Designing an antibody against an IS200-family transposase

The surface this antibody covered was a long helix rich in glutamates, with hydrophobic side chains between the charges and a strand lying alongside. It belongs to an IS200-family transposase from Gammaproteobacteria, and the binder was an Fv made of a VH and a VL chain.

The target sequence: MSLKIEGSLPSFENSFHFHAIAKYRSKVFSPEIAERTEALLFEKSKELGWTIVEFAADEDHIHFLIKSDSEPSQIAHRLFGYSSFALRKEFPELKELNKNQFWASEQCNCISNKSHYDNTVAYIKRHQKV

The starting design: VH: EVQLVQSGAEVKKPGESLRISCKGSGYDFTNYFISWVRQMPGKGLEWMGRIYPGYSYINYSPSFQGHVTLSADKSISTAYLQWSSLKASDTAIYYCARGGTFFALGFASWGQGTLVTVSS VL: DIQMTQSPSSLSASVGDRVTITCRASQSIISLLNWYQQKPGKAPKLLIYAADELESGVPSRFSGRLSGTDFTLTISSLQPEDFATYYCQQSYPIPRTFGQGTKVEIK

Co-folded model of the target and the binder:
Amino acid sequence: MSLKIEGSLPSFENSFHFHAIAKYRSKVFSPEIAERTEALLFEKSKELGWTIVEFAADEDHIHFLIKSDSEPSQIAHRLFGYSSFALRKEFPELKELNKNQFWASEQCNCISNKSHYDNTVAYIKRHQKV
Amino acid sequence: EVQLVQSGAEVKKPGESLRISCKGSGYDFTNYFISWVRQMPGKGLEWMGRIYPGYSYINYSPSFQGHVTLSADKSISTAYLQWSSLKASDTAIYYCARGGTFFALGFASWGQGTLVTVSS
Amino acid sequence: DIQMTQSPSSLSASVGDRVTITCRASQSIISLLNWYQQKPGKAPKLLIYAADELESGVPSRFSGRLSGTDFTLTISSLQPEDFATYYCQQSYPIPRTFGQGTKVEIK
Repeated sequence: MSLKIEGSLPSFENSFHFHAIAKYRSKVFSPEIAERTEALLFEKSKELGWTIVEFAADEDHIHFLIKSDSEPSQIAHRLFGYSSFALRKEFPELKELNKNQFWASEQCNCISNKSHYDNTVAYIKRHQKV
Repeated sequence: EVQLVQSGAEVKKPGESLRISCKGSGYDFTNYFISWVRQMPGKGLEWMGRIYPGYSYINYSPSFQGHVTLSADKSISTAYLQWSSLKASDTAIYYCARGGTFFALGFASWGQGTLVTVSS
Repeated sequence: DIQMTQSPSSLSASVGDRVTITCRASQSIISLLNWYQQKPGKAPKLLIYAADELESGVPSRFSGRLSGTDFTLTISSLQPEDFATYYCQQSYPIPRTFGQGTKVEIK
């Protein structure tokens, strides 16, 4: 699976906006699964010294803004690899949907300036499926 | 500012029904779990369950499953805790609580509590 | 269900003392443990989330630490307003569970 990266490095305040879509785009993100995804991403980020600033999920994808001094591909590898494994272990129904992988596509937008940062925070807070 | 305002104290007899409320303001009510927490006189805190008003998704603690009902009315940003038949052992203070920025990271906002007294 | 075993159940301390309260989870909850302060007649107040993250507006004399399934809340120099009951609470699996509480009293 490959990460699509847009924008230039270095990013504004080491900030990155990630978007990930679950395989088959089925409505996999119940409130419980979304909460667990958030917890797993937060915990792994904390272990690695990274800061998740905002997180949102809807029925088939997630968005988050993260501060990290690592490359976007490393961030994606560590977070999406871990969450895919952990979610499928905890929720057997997700194994039935995707035997080998949970995330179908992943995108990173490198934050370019404060306005872009503030707009991204507001976008994620709004939550597309409210 | 996030606020949770609960309905007033109740005095009831065993066998009576009761519904208490928790009105949320200052945030998107449909986008956060509201948890209910019981505190019996002189005792600690007990998580009773939670509701996600956007999808009416509910989890109950096993200790409270079948004894209470959680519900919400999105149009007035209000969550409810309900008993169909109160027992004397339901005498307690009941809090509603909501998480902070992230669902999993603790209850940053609490209602003021509703005292429910059930006695014959 | 995850049992949260909190100790001690009560303690007496003087203003200026260093106070430590311990909470043990019956199984892994990673770092998803919160600490609350409750004064008589009041709702609980979140002090620390995610084991060691200080909630906004909480004095820096409060700190949290974890080691495996053992969690501690430390008050580095106890103040008069810190006499209260403290609860830990895990937020990893459902049902959420609280420790039994620790009452901190003036000596």

Numbering runs sequentially along each chain, and residues without a VH or VL label belong to the target. Every structure and outcome here came from computer prediction, with no experiment to confirm it. Each round was made on the working design, the best one so far.

Round 1 tried VH T30D/Y57N. The threonine had no steady contact, while the tyrosine lay against target P31 and E32 and hydrogen-bonded to E32. Relative to the working design, the variant was predicted to be an equivalent binder, and it was set aside. The aspartate made no lasting contact and the asparagine kept only P31, suggesting that the E32 bond was dispensable.

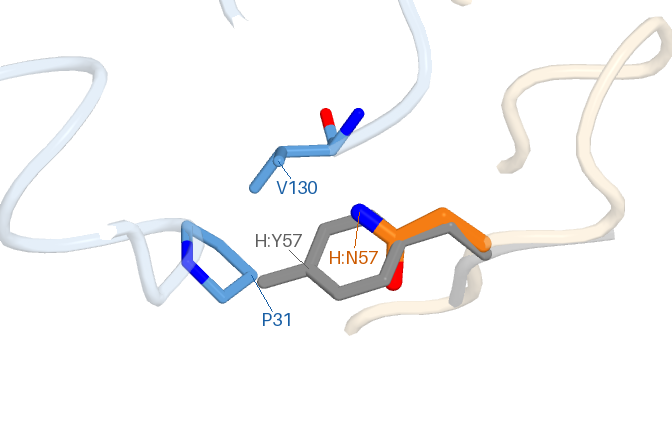
VH Y57N near target P31 and V130, with the old binder laid onto the new pose; close-ups show the old side chain gray, the new one orange and target residues blue. Each close-up shows one of several predicted models, with close polar atoms joined by dashes; only those that persist from model to model count as bonds in the text.

Round 2 replaced the same tyrosine alone, with VH Y57V. Predicted affinity stayed about the same, so the tyrosine remained. Valine touched both P31 and E32 without a hydrogen bond, and modest packing seemed sufficient here.

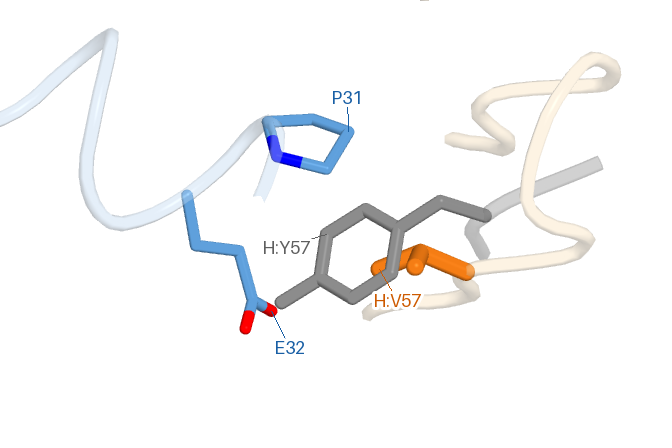
VH Y57V with target P31 and E32.

Round 3 combined VH F33Y with VL P95S. The phenylalanine rested on P31 and E35, and the proline had no regular target contact. Under these substitutions, computed affinity went down, and both were dropped. The model could not place the variant reliably, so contacts offered no explanation.

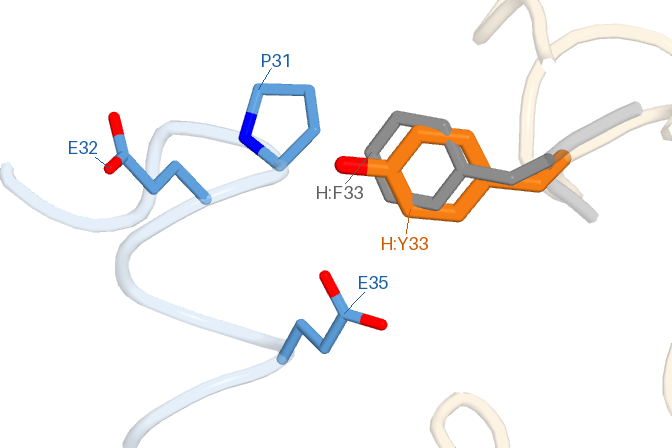
VH F33Y with target P31, E32 and E35.

Round 4 paired VH A104R with VL I30N. The alanine sat against E35 and A39, and the isoleucine against E43. According to the structural model, binding decreased sharply, and the pair was discarded. No dependable pose emerged. Arginine may have been too bulky so close to the helix, but its effect could not be separated from the asparagine's.

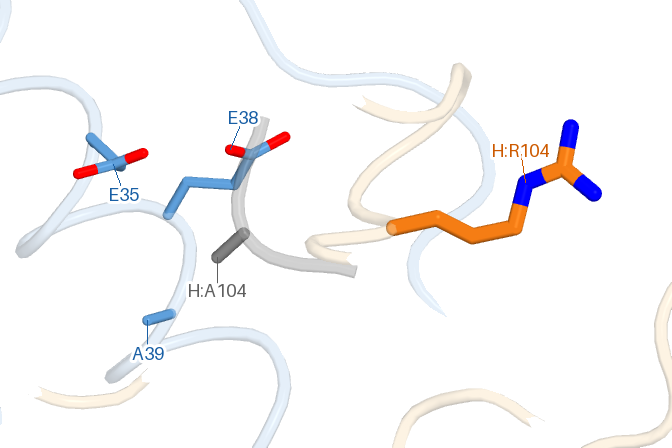
VH A104R, laid onto the earlier design's pose, with target E35, E38 and A39.

Round 5 tested VH F102V, at a CDR-H3 ring that reached from E38 on the helix to I52, E54 and F55 on the strand. The predicted verdict was a badly impaired binder, which was not kept. Its placement was uncertain, but valine was probably too short to span that patch.

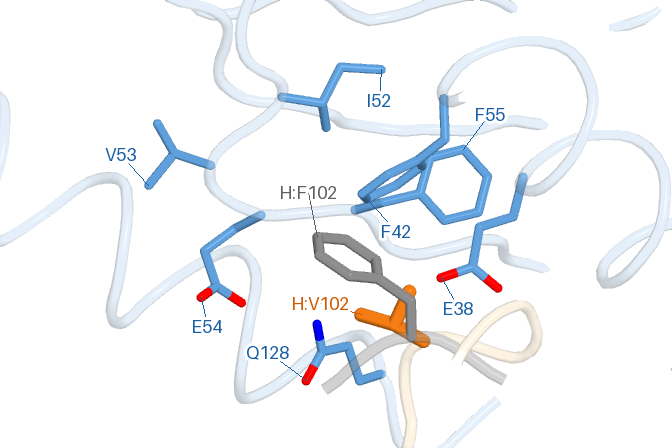
VH F102V with target E38, F42, I52, E54 and F55.

Round 6 tried VH Y52H/F103M. The tyrosine touched P31, and the phenylalanine lay on E35 with a backbone hydrogen bond to E38. The result was a better predicted binder, which became the working design. Methionine preserved the phenylalanine's contacts, histidine added V130 to P31, and VH N31 gained a hydrogen bond to the backbone of Q128. A closer fit to the target's C-terminal tail may have helped, though neither substitution was tested alone.

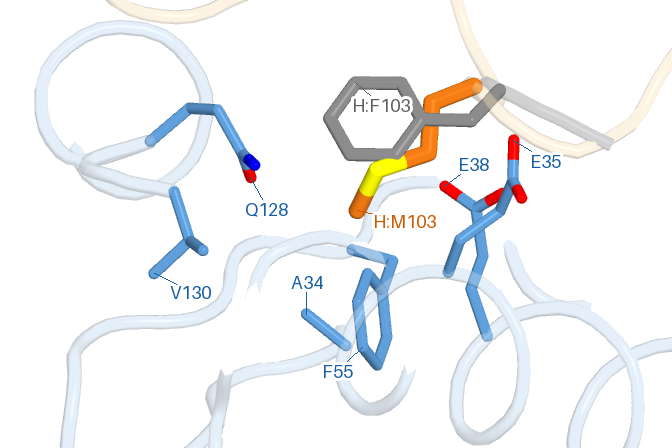
VH F103M with target A34, E35, E38, F55, Q128 and V130.

Round 7 combined VH F102V with VL P93G. The ring still bridged helix and strand, while the proline only grazed R36. Predicted affinity went down, and the working design stood. Valine reached only E38, and glycine held no contact. VH A104 also lost A39, and VL E53 lost its salt bridge to K46. Losing the strand was a likely cause, although the glycine may have contributed.

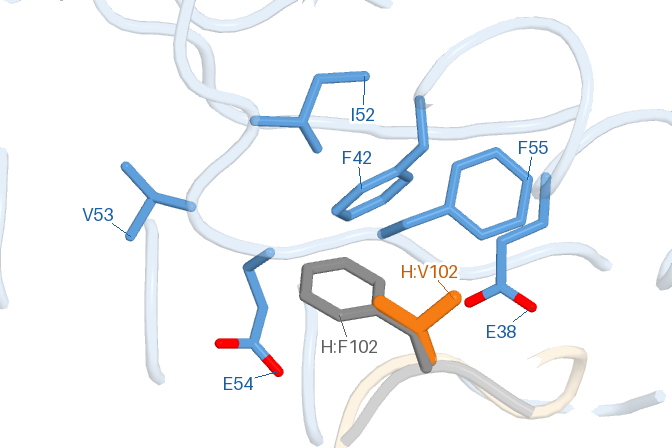
VH F102V with target E38, I52, E54 and F55.

Round 8 made VH L105E, where leucine packed against F42. Under this substitution, modelled affinity fell steeply, and leucine stayed. The pose was unreliable, but a carboxylate would plausibly be a poor partner for an aromatic ring on an already acidic helix.

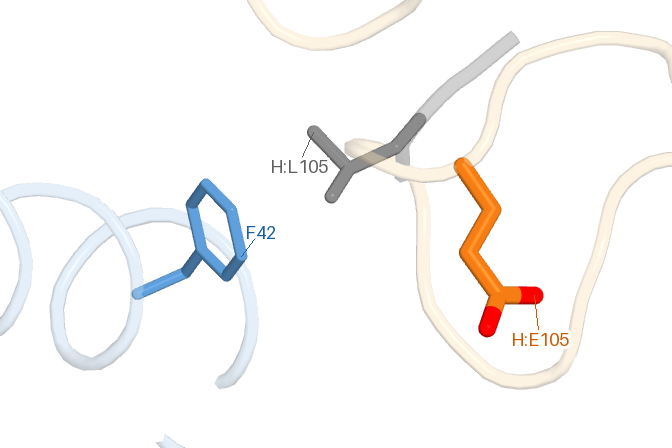
VH L105E, laid onto the earlier design's pose, with target F42.

Round 9 tried VH F102I at the ring covering E38, I52, E54 and F55. According to the model, binding decreased greatly, and the variant was dropped without a trustworthy pose. Hydrophobicity alone was apparently insufficient, since isoleucine, like valine, lacks the reach and flat face of phenylalanine.

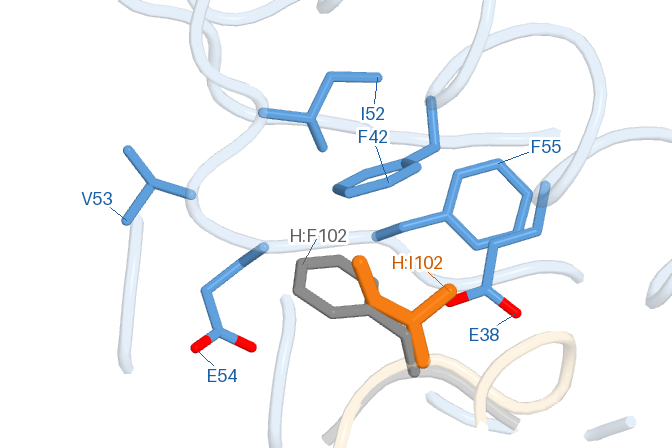
VH F102I with target E38, F42, I52, E54 and F55.

Round 10 tested VL S31E/R96Y. The serine hydrogen-bonded to E43, and the arginine formed a salt bridge with E35. The computed verdict was a much weaker binder, so neither was retained. Glutamate rested against K46 instead, and tyrosine offered E35 only a hydrogen bond. CDR-H3 contacts also shifted, with VH A104 leaving E35 and A39 for F42. Together the substitutions made the binder more negative, which probably suited this helix poorly.

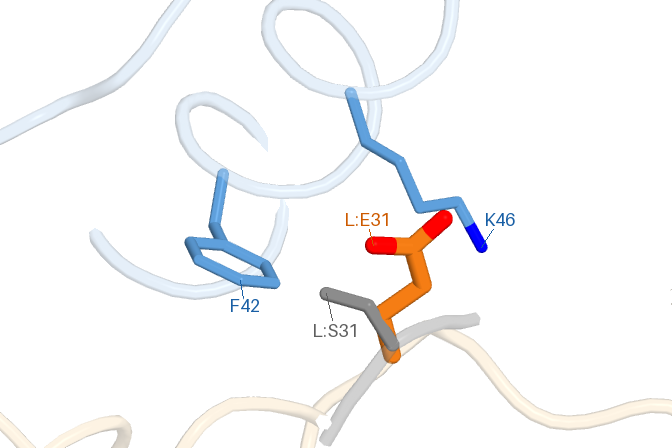
VL S31E with target F42 and K46, the old binder laid onto the new pose.

Round 11 paired VH Y57F/F102I, changing the tyrosine on P31 and E32 and the ring over the strand. Relative to the working design, this was predicted to be a far poorer binder, and it was discarded. No credible pose was found. The isoleucine had done similar damage alone, so little could be learned about VH Y57F.

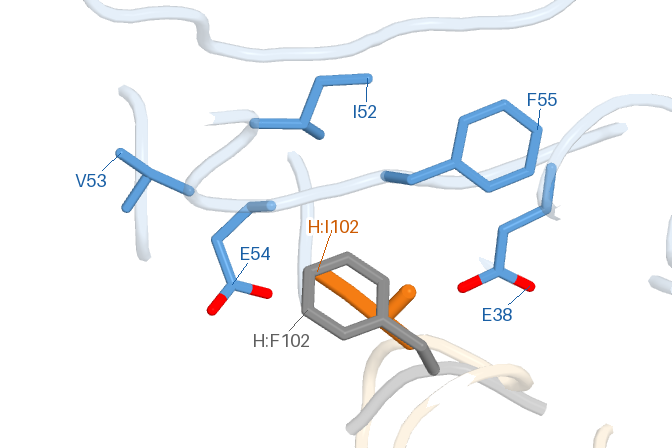
VH F102I with target E38, I52, E54 and F55.

Round 12 made VL I30Q, where isoleucine leaned on E43. Predicted affinity went up, and the glutamine joined the working design. It only brushed R36, E43 and Y82, but VL S31 gained a backbone hydrogen bond to E43 and VL L32 packed against that glutamate, while VL Y92 lost its backbone bond to R36. A flexible polar residue may have let CDR-L1 settle better against the charged surface.

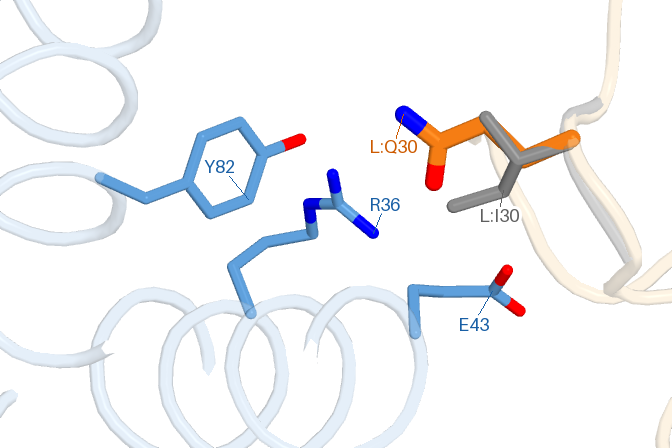
VL I30Q with target R36, E43 and Y82.

Round 13 tried VH Y32G, removing a ring that lay against Q128. Under this substitution, computed affinity rose, and it was carried forward. Glycine formed a backbone-to-backbone hydrogen bond with V130. Having no side chain probably allowed the two main chains to meet.

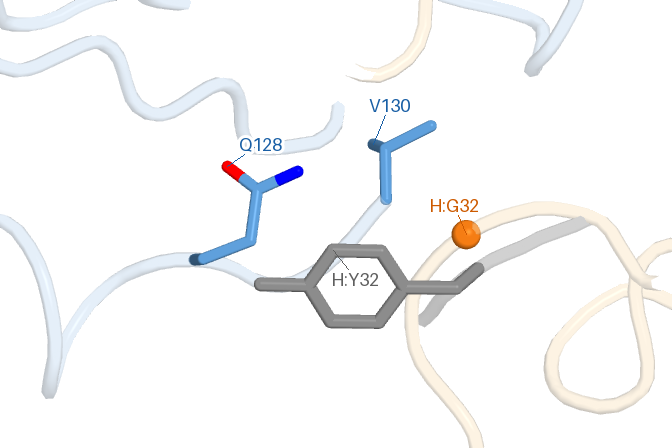
VH Y32G with target Q128 and V130.

Round 14 tested VH F102R, with the ring now resting on E38, I52 and F55. According to the model, binding decreased, and phenylalanine stayed. Arginine made a salt bridge with E54 but gave up the ring's packing, and VH A104 lost both A39 and a backbone bond to E38. The new charge pair apparently could not make up for those losses.

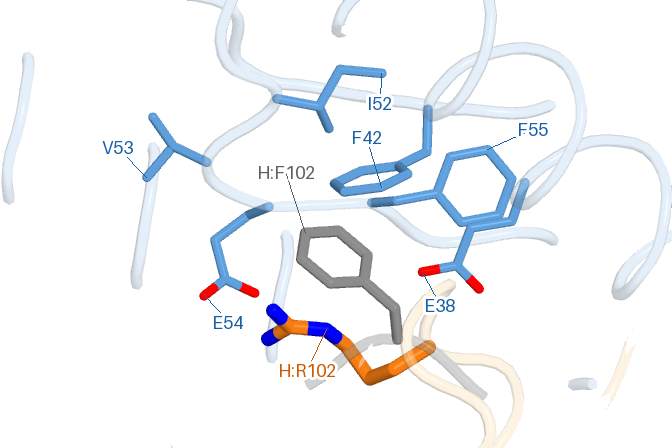
VH F102R with target E38, I52, E54 and F55.

Round 15 combined VH Y55K with VL I94P. The tyrosine touched P31 and V130, and the isoleucine had no steady contact. The predicted verdict was an improved binder, and both substitutions entered the working design. Lysine kept P31 and formed a salt bridge with E59, a plausible source of the gain. The proline made no lasting contact, but an effect on loop shape could not be excluded.

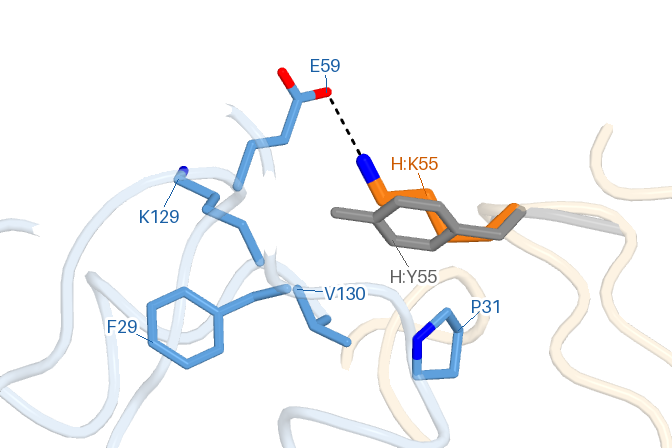
VH Y55K with target P31, E59 and V130.

Round 16 made VH G32I, at the glycine whose backbone bonded to V130. Relative to the working design, the variant was a much poorer predicted binder and was rejected. Isoleucine held no steady contact, and new packing of VH F102 on F42 and VH M103 on V130 did not compensate. Like the original tyrosine, its side chain probably obstructed the backbone pairing.

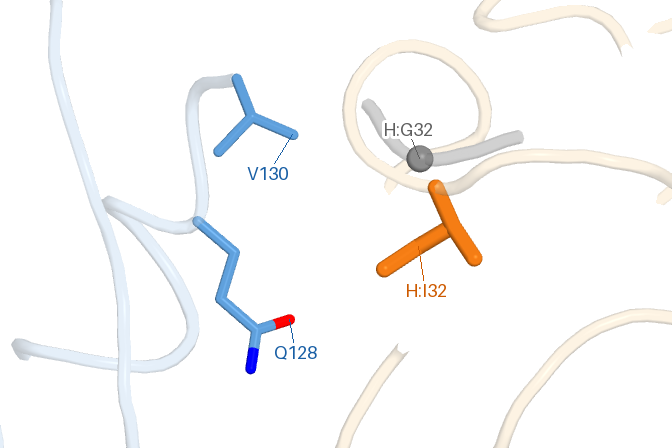
VH G32I with target Q128 and V130.

The best design overall came from round 15 and carried VH Y32G/Y52H/Y55K/F103M and VL I30Q/I94P. It was predicted to bind far better than the start, with a confidently modelled interface.

Its sequence: VH: EVQLVQSGAEVKKPGESLRISCKGSGYDFTNGFISWVRQMPGKGLEWMGRIHPGKSYINYSPSFQGHVTLSADKSISTAYLQWSSLKASDTAIYYCARGGTFMALGFASWGQGTLVTVSS VL: DIQMTQSPSSLSASVGDRVTITCRASQSIQSLLNWYQQKPGKAPKLLIYAADELESGVPSRFSGRLSGTDFTLTISSLQPEDFATYYCQQSYPPPRTFGQGTKVEIK

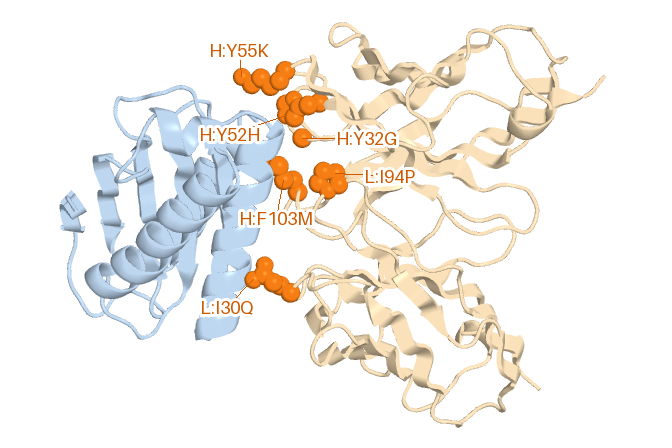
The final complex, with the target pale blue, the binder pale orange and side chains that differ from the start as orange spheres.

For this target, the predictions favored a hydrophobic CDR-H3 surrounded by polar partners. VH F102 supplied an aromatic ring across E38, I52 and F55, VH L105 covered F42, and the small VH A104 fitted against A39. Around them, VH R50 paired with E35, VH K55 with E59, and VL D52 and E53 with K46, while VL Q30 and S31 met E43. At the target's tail, the model preferred glycine at VH 32, beside the contacts of VH N31 and H52. VH 57 tolerated smaller residues.

The predictions argued against replacing the VH F102 ring, even to gain a salt bridge, against an acid facing F42, and against a bulky side chain at VH 32. Enlarging VH A104 and removing the charge of VL R96 also looked risky, although each was tested only alongside another substitution.